How does a binder grip a surface where greasy leucines lie beside charged glutamates and exposed backbone? Nonpolar groups need covering, while any polar group stripped of water needs a new partner. That is the problem posed by this site on a helix-turn-helix domain-containing protein from Actinomycetes, and the binder facing it is a nanobody.

The target sequence: MDVDALNRTIGDEIRAARARLNLSRKELAELSGLSAKTIQRLEGAERSADIVQMNALCEVFGETVADLLGRAVARVRKE

The starting nanobody: QVQLVESGGGSVQAGGSLRLSCAASGTTLSNYNIGWFRQAPGKEREGVAALYTLDGSTYYADSVKGRFTVSLDNAKNTVYLQMNSLKPEDTALYYCAAGSPHSRHILYPKLAEYWGQGTQVTVSA

Structure prediction before any mutation:
Amino acid sequence: MDVDALNRTIGDEIRAARARLNLSRKELAELSGLSAKTIQRLEGAERSADIVQMNALCEVFGETVADLLGRAVARVRKE
Amino acid sequence: QVQLVESGGGSVQAGGSLRLSCAASGTTLSNYNIGWFRQAPGKEREGVAALYTLDGSTYYADSVKGRFTVSLDNAKNTVYLQMNSLKPEDTALYYCAAGSPHSRHILYPKLAEYWGQGTQVTVSA
């Protein structure tokens, strides 16, 4: 699997989920306990999200880590 | 069509009690986290109590802790807010809200999926 494509796709999924909820990066930071800069870097794929960060984000988004990752993997496989 | 309908509001003297009800139709409340909010005139809506249905845990804001109790009756598809030792500062329009069971942030209004219309509680000195 193309790991760089997966990381970019996960960043896109985070950004999309945040937008769906109409949250600013600052609001998502407050709710998730991550910094706004960390969220920006994850959304832009400048860094890979670890399991703890993924769980923190998904708890705000109202979905499981498995759901978010499943969508990302499915999108990369279609390439 | 999902509806949440609050009832049980009214006027009471300080020290009194009221029980609010939030009846749902078009969905099953045990599949959601449930929040109670209130909004006093000129103030922002604030979360006061939550029921996290996956583990049965609850949360209460400091201003109501020990006085308010949230509960769910699955058979009636209804959430209750028992309010005891009421104070004039509890006067507000009270709303119930439902959101994803996977998010513990039910008391952040943007994360609530469904809202009731509100029921007025007025506590006189």

Every structure here is computed, and every verdict on binding is a prediction from a modelled interface, not a measurement. Numbering runs sequentially along each chain and follows no antibody scheme. Each variant is made from the parent, the best design so far, and all replacements lie in the nanobody's CDR3 loop.

## Positions 100 and 108

Is binding lost with S100->L/Y108->L? Binder S100 rests against target G62 and hydrogen-bonds to its backbone, while binder Y108 hydrogen-bonds to target E27 and lies against target L31.

Yes, predicted binding declines sharply, and the parent stays. The variant has no reliable placement on the target. Both replacements remove a hydrogen-bonding hydroxyl, a plausible cause, though their effects cannot be separated here.

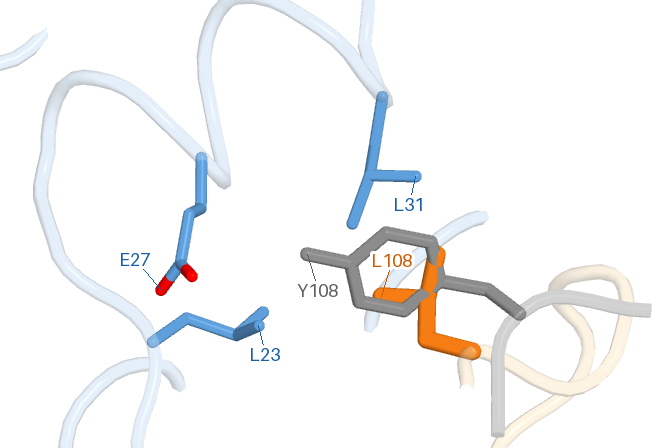
Binder Y108->L, with the old side chain in gray, the new one in orange, and target L23, E27 and L31 in blue. These views use one predicted model apiece and draw its polar contacts as dashes; only those that persist from model to model count as bonds in the text.

## Position 101

Binder P101 has no lasting contact with the target. May I ask whether P101->I reduces the binder's hold?

No, the predicted hold is about the same, and the parent is kept. Isoleucine finds no regular partner either, which suggests that the loop can do without proline's rigid ring.

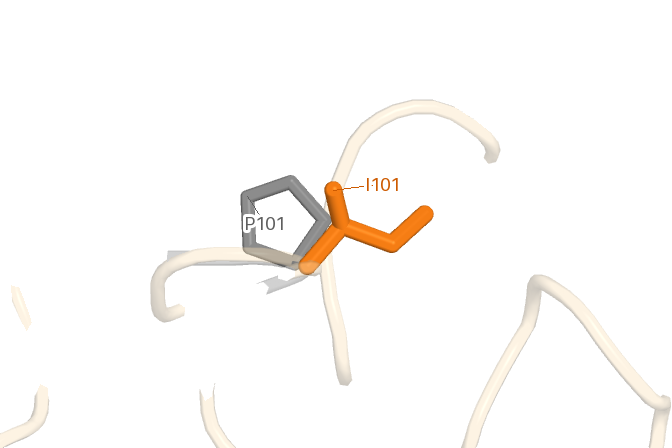
Binder P101->I, with no target residue near enough to draw.

## Positions 103, 104 and 112

Binder S103 hydrogen-bonds to the backbone of target E59, binder R104 only grazes that residue, and binder A112 has no consistent target partner. Put plainly, does S103->A/R104->K/A112->V help or harm?

It helps predicted binding, and this variant becomes the parent. A103 just brushes target E59 and G62, K104 makes a backbone-to-backbone hydrogen bond with target E59, and V112 remains without a partner. The bond to the target's backbone thus moves along by one binder residue, perhaps seating the loop better, but no single replacement can take the credit.

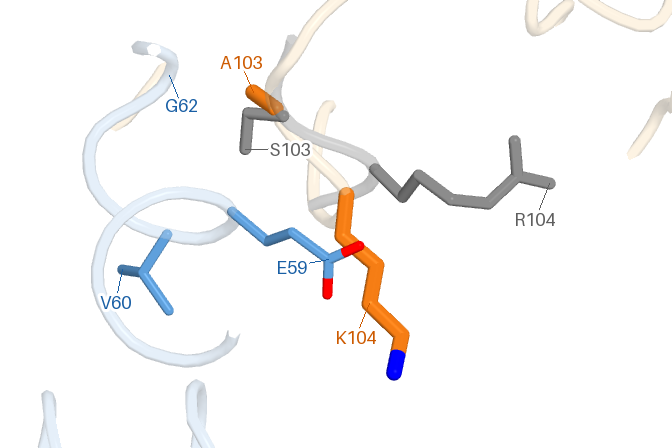
Binder S103->A/R104->K beside target E59, V60 and G62.

## Positions 100, 102 and 105

Assume S100->R/H102->G/H105->Y is introduced. Binder S100 and H105 bond to the backbone of target G62 and L31, respectively, and binder H102 lies along target G62, E63 and T64. Is binding predicted to drop?

Yes, it is predicted to drop steeply, so the parent stands. No trustworthy arrangement emerges. Arginine and tyrosine may crowd close backbone contacts, while glycine removes a ring and could loosen the loop.

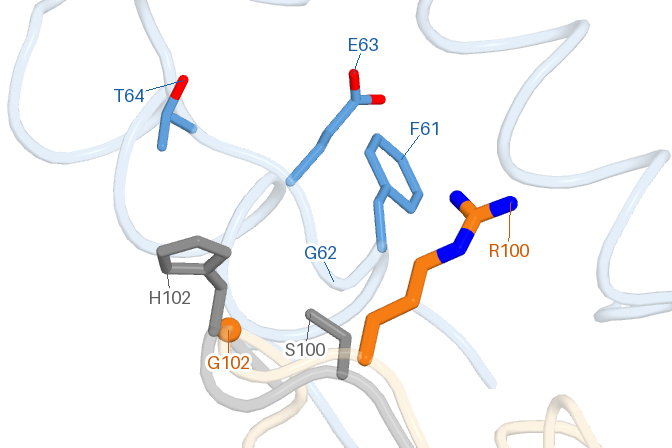
Binder S100->R/H102->G near target F61, G62, E63 and T64.

## Position 110

Could K110->Q give a tighter hold? Binder K110 forms a salt bridge with target E27, bonds to the backbone of target N22, and leans on target N22 and L23.

No, the modelled hold is far looser, and lysine stays. The new contacts are uncertain. Glutamine can still donate hydrogen bonds but has no charge, so the positive charge, and perhaps lysine's reach, probably matters beside target E27.

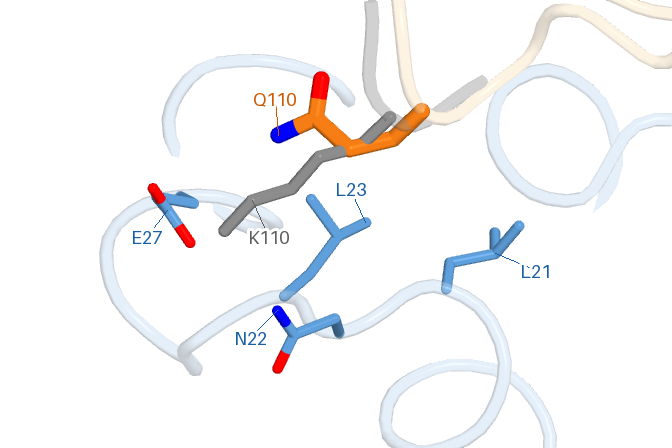
Binder K110->Q with target L21, N22, L23 and E27.

## Position 111

Binder L111 nestles against target L21 and V60. What is the verdict on L111->E?

It is predicted to be strongly detrimental and is discarded. The binder cannot be placed with confidence. A carboxylate would likely pay heavily for shedding water beside these nonpolar side chains.

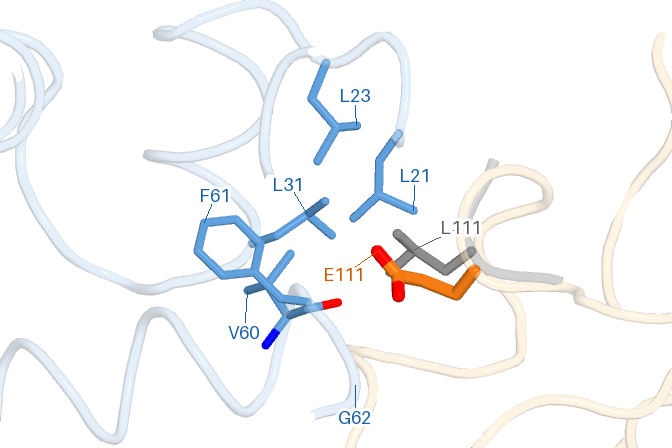
Binder L111->E laid onto the parent's pose, near target L21, L23, L31 and V60.

## Position 108

Is binding lost with Y108->K? In this parent, binder Y108 covers target L23 and L31 and hydrogen-bonds to target E27.

Yes, computed binding falls a long way, and tyrosine stays. No dependable complex results. Although lysine could in principle pair with the glutamate, a flexible charged chain seems a poor substitute for a broad ring over the leucines.

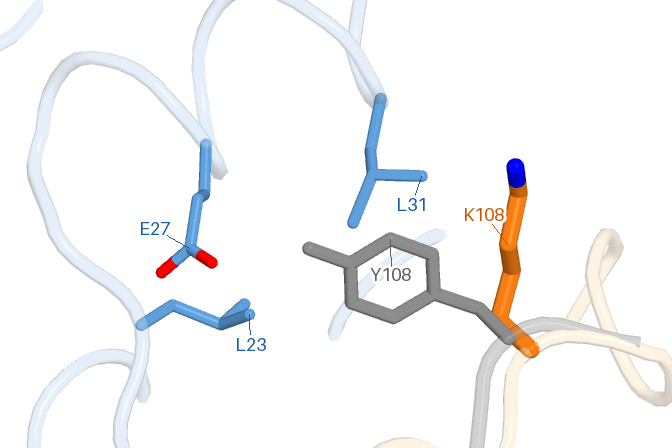
Binder Y108->K facing target L23, E27 and L31.

## Positions 100, 103 and 108

If I may ask, does S100->G/A103->M/Y108->F reduce the hold? Binder S100 bonds to target G62, binder A103 skims target E59 and G62, and binder Y108 meets target L23, E27 and L31.

Yes, the predicted hold is greatly reduced, leaving the parent unchanged. The binding geometry is unresolved. Losing the serine and tyrosine hydroxyls could explain this, as could methionine's added bulk.

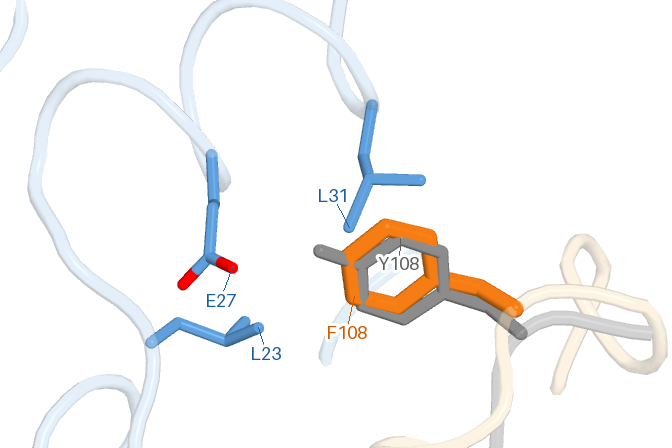
Binder Y108->F beside target L23, E27 and L31.

## Positions 108 and 110

Binder Y108 and K110 both engage target E27, and between them they touch target N22, L23 and L31. Simply put, does Y108->N/K110->T help or harm?

It harms predicted binding severely and is not kept. The model settles on no convincing fit. Both new side chains are shorter and neutral, so they probably leave target E27 without its partners.

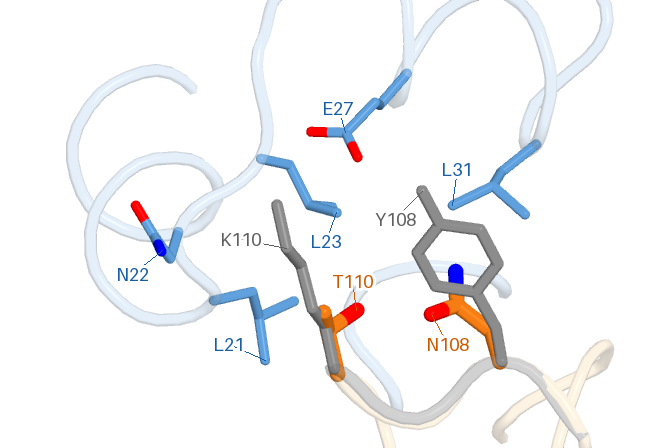
Binder Y108->N/K110->T laid onto the parent's pose, with target N22, L23, E27 and L31.

## Position 108

Suppose Y108->L is made alone, removing the side chain that bonds to target E27 and covers target L23 and L31. Is binding expected to drop?

Yes, it is expected to drop greatly, and the parent remains. L108 still touches target L31, but loses target L23 and the bond to target E27. Binder K110 also loses its contact with target L23. Hydrophobic contact alone appears insufficient, and tyrosine may help position the nearby lysine.

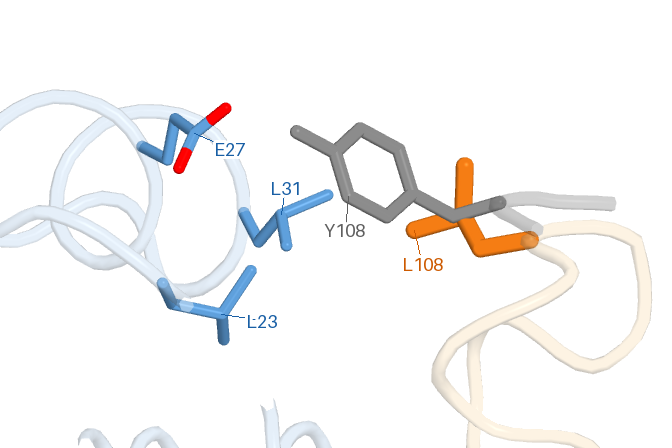
Binder Y108->L with target L23, E27 and L31.

## Positions 100, 102 and 103

Could S100->R/H102->Y/A103->I tighten the hold? Binder S100 and H102 meet the target loop from G62 to T64, and binder A103 lightly touches target E59 and G62.

No, the predicted hold is much looser, and nothing is carried forward. The variant's contacts cannot be read reliably. All three side chains grow, possibly beyond what fits so near the target's backbone.

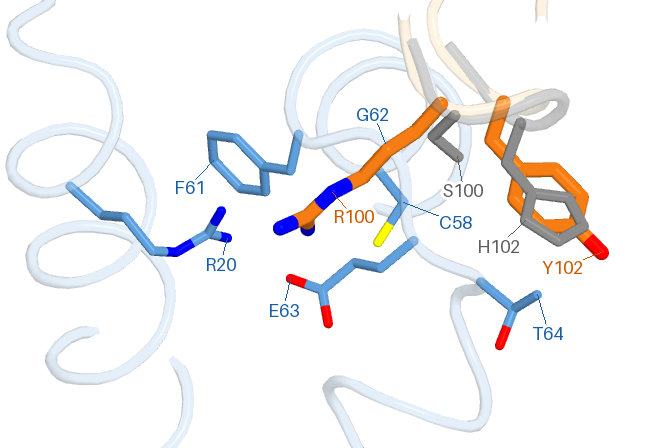
Binder S100->R/H102->Y near target residues including R20, G62, E63 and T64.

## Position 113

Binder E113 makes no persistent contact with the target. What is the verdict on E113->L?

It is predicted to be beneficial, and the new parent carries it. L113 makes no persistent contact either, so contacts do not explain the gain. Removing a negative charge near an acidic site might help, or leucine might steady the loop.

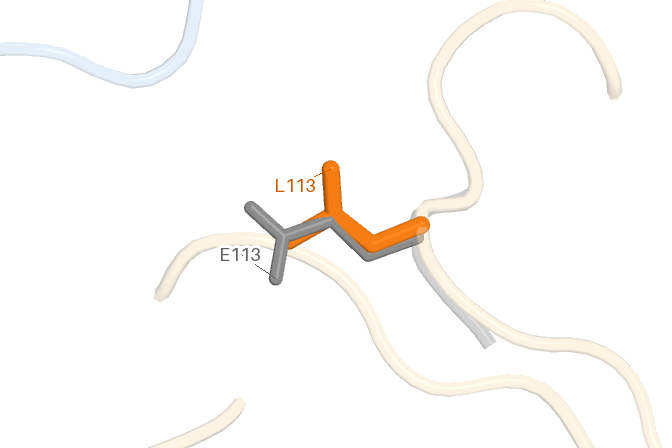
Binder E113->L, with no target residue close enough to show.

## Position 111

Is binding lost with L111->W, which replaces the binder leucine lying against target L21 and V60?

Yes, modelled binding declines heavily, and leucine is retained. No credible docking is found. Tryptophan is hydrophobic but much larger, so together with the glutamate result, this suggests that both size and nonpolar character matter here.

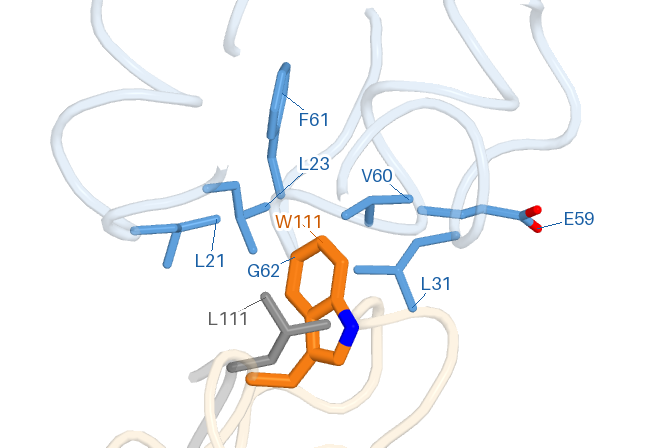
Binder L111->W laid onto the parent's pose, among target L21, L23, L31 and V60.

## Positions 100, 105 and 108

Binder S100, H105 and Y108 hydrogen-bond to target G62, L31 and E27, respectively. Might I ask whether S100->D/H105->I/Y108->G weakens the hold?

Yes, the computed hold is far weaker, and the parent stays. The binder's position is left in doubt. Isoleucine and glycine have no side-chain hydrogen bonds to offer, and aspartate brings negative charge toward target E63. Any of these could contribute.

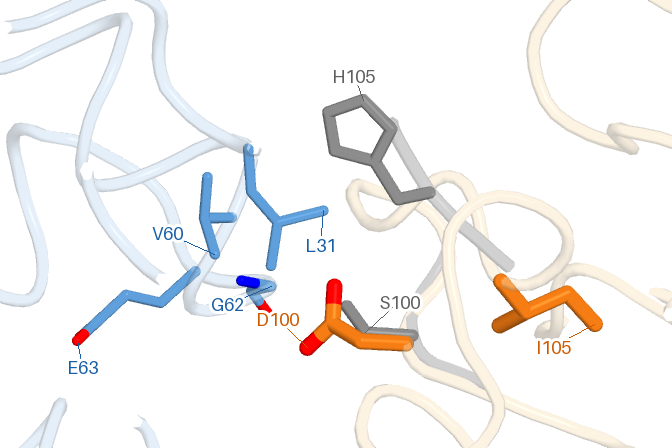
Binder S100->D/H105->I laid onto the parent's pose, with target L31, V60, G62 and E63.

## Positions 99 and 101

Neither G99 nor P101 of the binder keeps in contact with the target. In plain terms, does G99->A/P101->I help or harm?

It helps, by prediction, and both replacements pass into the parent. Neither new residue gains a regular target contact, so the effect seems indirect, perhaps through alanine restricting the loop's motion. P101->I alone makes little difference in an earlier parent, which points toward alanine or the pairing, but G99->A is not tested by itself.

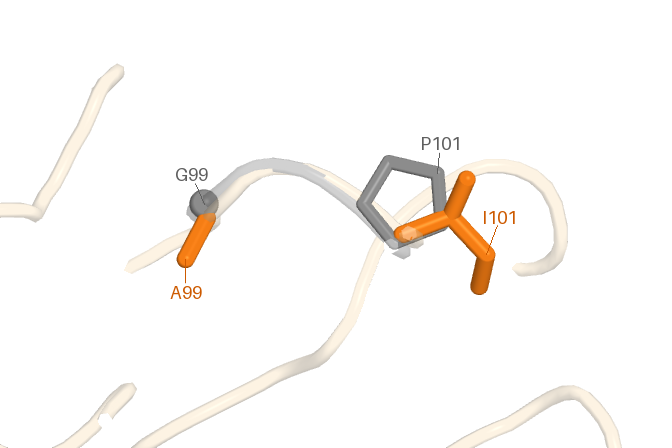
Binder G99->A/P101->I, with no target residue within drawing range.

## Positions 100, 103 and 111

Assume S100->A/A103->G/L111->Q is made. Binder S100 bonds to target G62, binder A103 grazes target E59 and G62, and binder L111 rests on target L21. Is binding predicted to drop?

Yes, a large drop is predicted, and the variant is set aside. Its interface is undefined. Possible causes are the missing serine hydroxyl, a floppier loop, and a polar amide facing a target leucine.

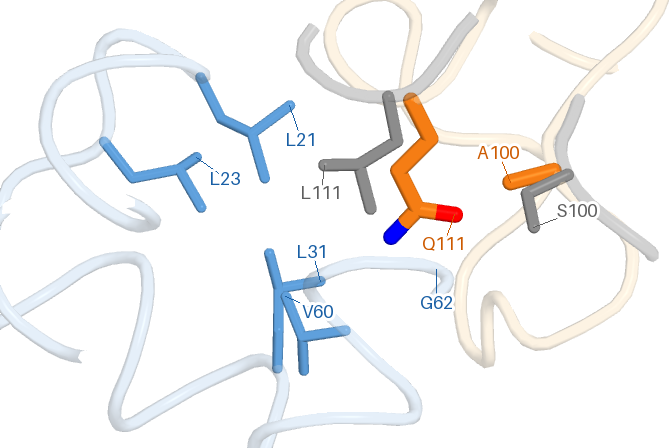
Binder S100->A/L111->Q laid onto the parent's pose, near target L21, V60 and G62.

## Positions 108, 110 and 111

Could Y108->F/K110->L/L111->F give a tighter hold? Binder Y108 and K110 are the polar partners of target E27, and binder L111 touches target L21.

No, a far looser hold is predicted, and the parent stands. The variant takes up no reliable position. Despite the target's leucines, an entirely nonpolar patch probably fails to satisfy target E27 and the backbone of target N22.

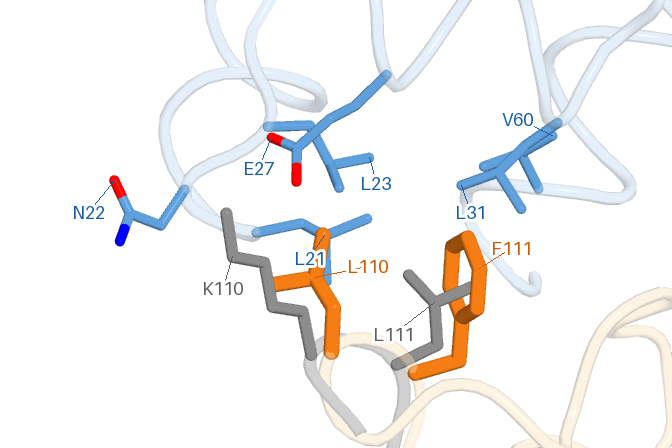
Binder K110->L/L111->F laid onto the parent's pose, beside target L21, N22, L23 and E27.

## Positions 100, 102 and 103

Binder S100 bonds to target G62, binder H102 spans target G62 to T64, and binder A103 brushes target E59 and G62. What is the verdict on S100->K/H102->Y/A103->S?

It is predicted to be very detrimental and is dropped. K100 still touches target G62, but without the hydrogen bond. Y102 covers the same residues as histidine, and S103 only skims target E59, V60 and G62. The lost bond is the most visible suspect, though it is not isolated.

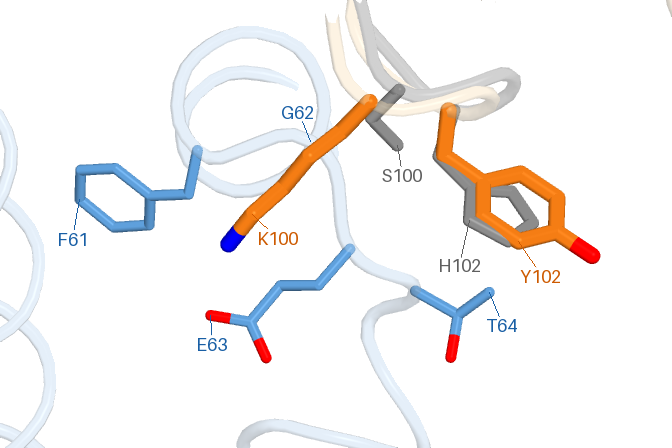
Binder S100->K/H102->Y against target F61, G62, E63 and T64.

## Positions 102 and 108

Is binding lost with H102->N/Y108->F? Binder H102 lies over target G62, E63 and T64, while binder Y108 bonds to target E27 and touches target L31.

Yes, predicted binding declines, though less drastically than in the other losses, and the parent is kept. N102 reaches target G62 and E63 but not T64. F108 covers target L23 and L31 but cannot hydrogen-bond to target E27. Either missing contact could account for the decline.

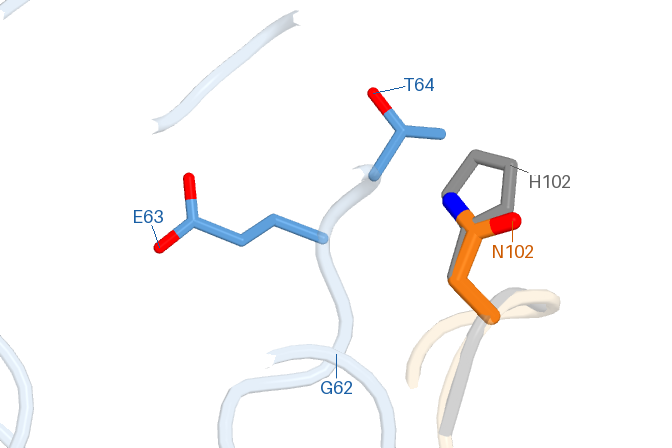
Binder H102->N beside target G62, E63 and T64.

## The resulting design

Which design comes out best? It carries G99->A/P101->I/S103->A/R104->K/A112->V/E113->L and is predicted to bind far better than the start, with moderate confidence in its modelled interface.

Its sequence: QVQLVESGGGSVQAGGSLRLSCAASGTTLSNYNIGWFRQAPGKEREGVAALYTLDGSTYYADSVKGRFTVSLDNAKNTVYLQMNSLKPEDTALYYCAAASIHAKHILYPKLVLYWGQGTQVTVSA

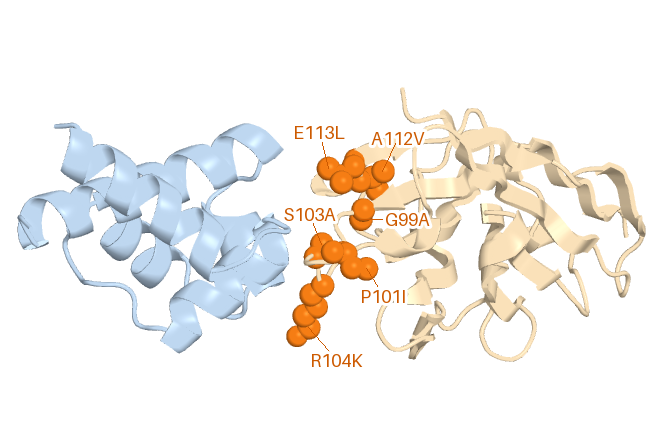
The whole final complex, with the target in pale blue, the binder in pale orange, and side chains that differ from the start as orange spheres.

## What this target wants

What do the predictions favor? The clearest evidence, from single replacements, concerns binder positions 108, 110 and 111. Tyrosine at 108 offers a ring to target L31 and a hydroxyl to target E27. Lysine at 110 pairs with that same glutamate and reaches the backbone of target N22. Leucine at 111 supplies a nonpolar side chain of moderate size for target L21.

Elsewhere the binder largely grips backbone: S100 bonds to target G62, the main chain of K104 to target E59, and H105 to target L31, while the ring of H102 covers target G62 to T64. The predictions favor keeping the small hydroxyl at 100 and both histidines, although these positions change only alongside others.

The variants predicted to bind worse strip polar partners from target E27, put charge or bulk at 111, or alter the side chains that meet the target's backbone. The predictions favor avoiding such changes and adjusting the neighboring CDR3 residues instead, where gains come with little new target contact, possibly by supporting the loop's shape.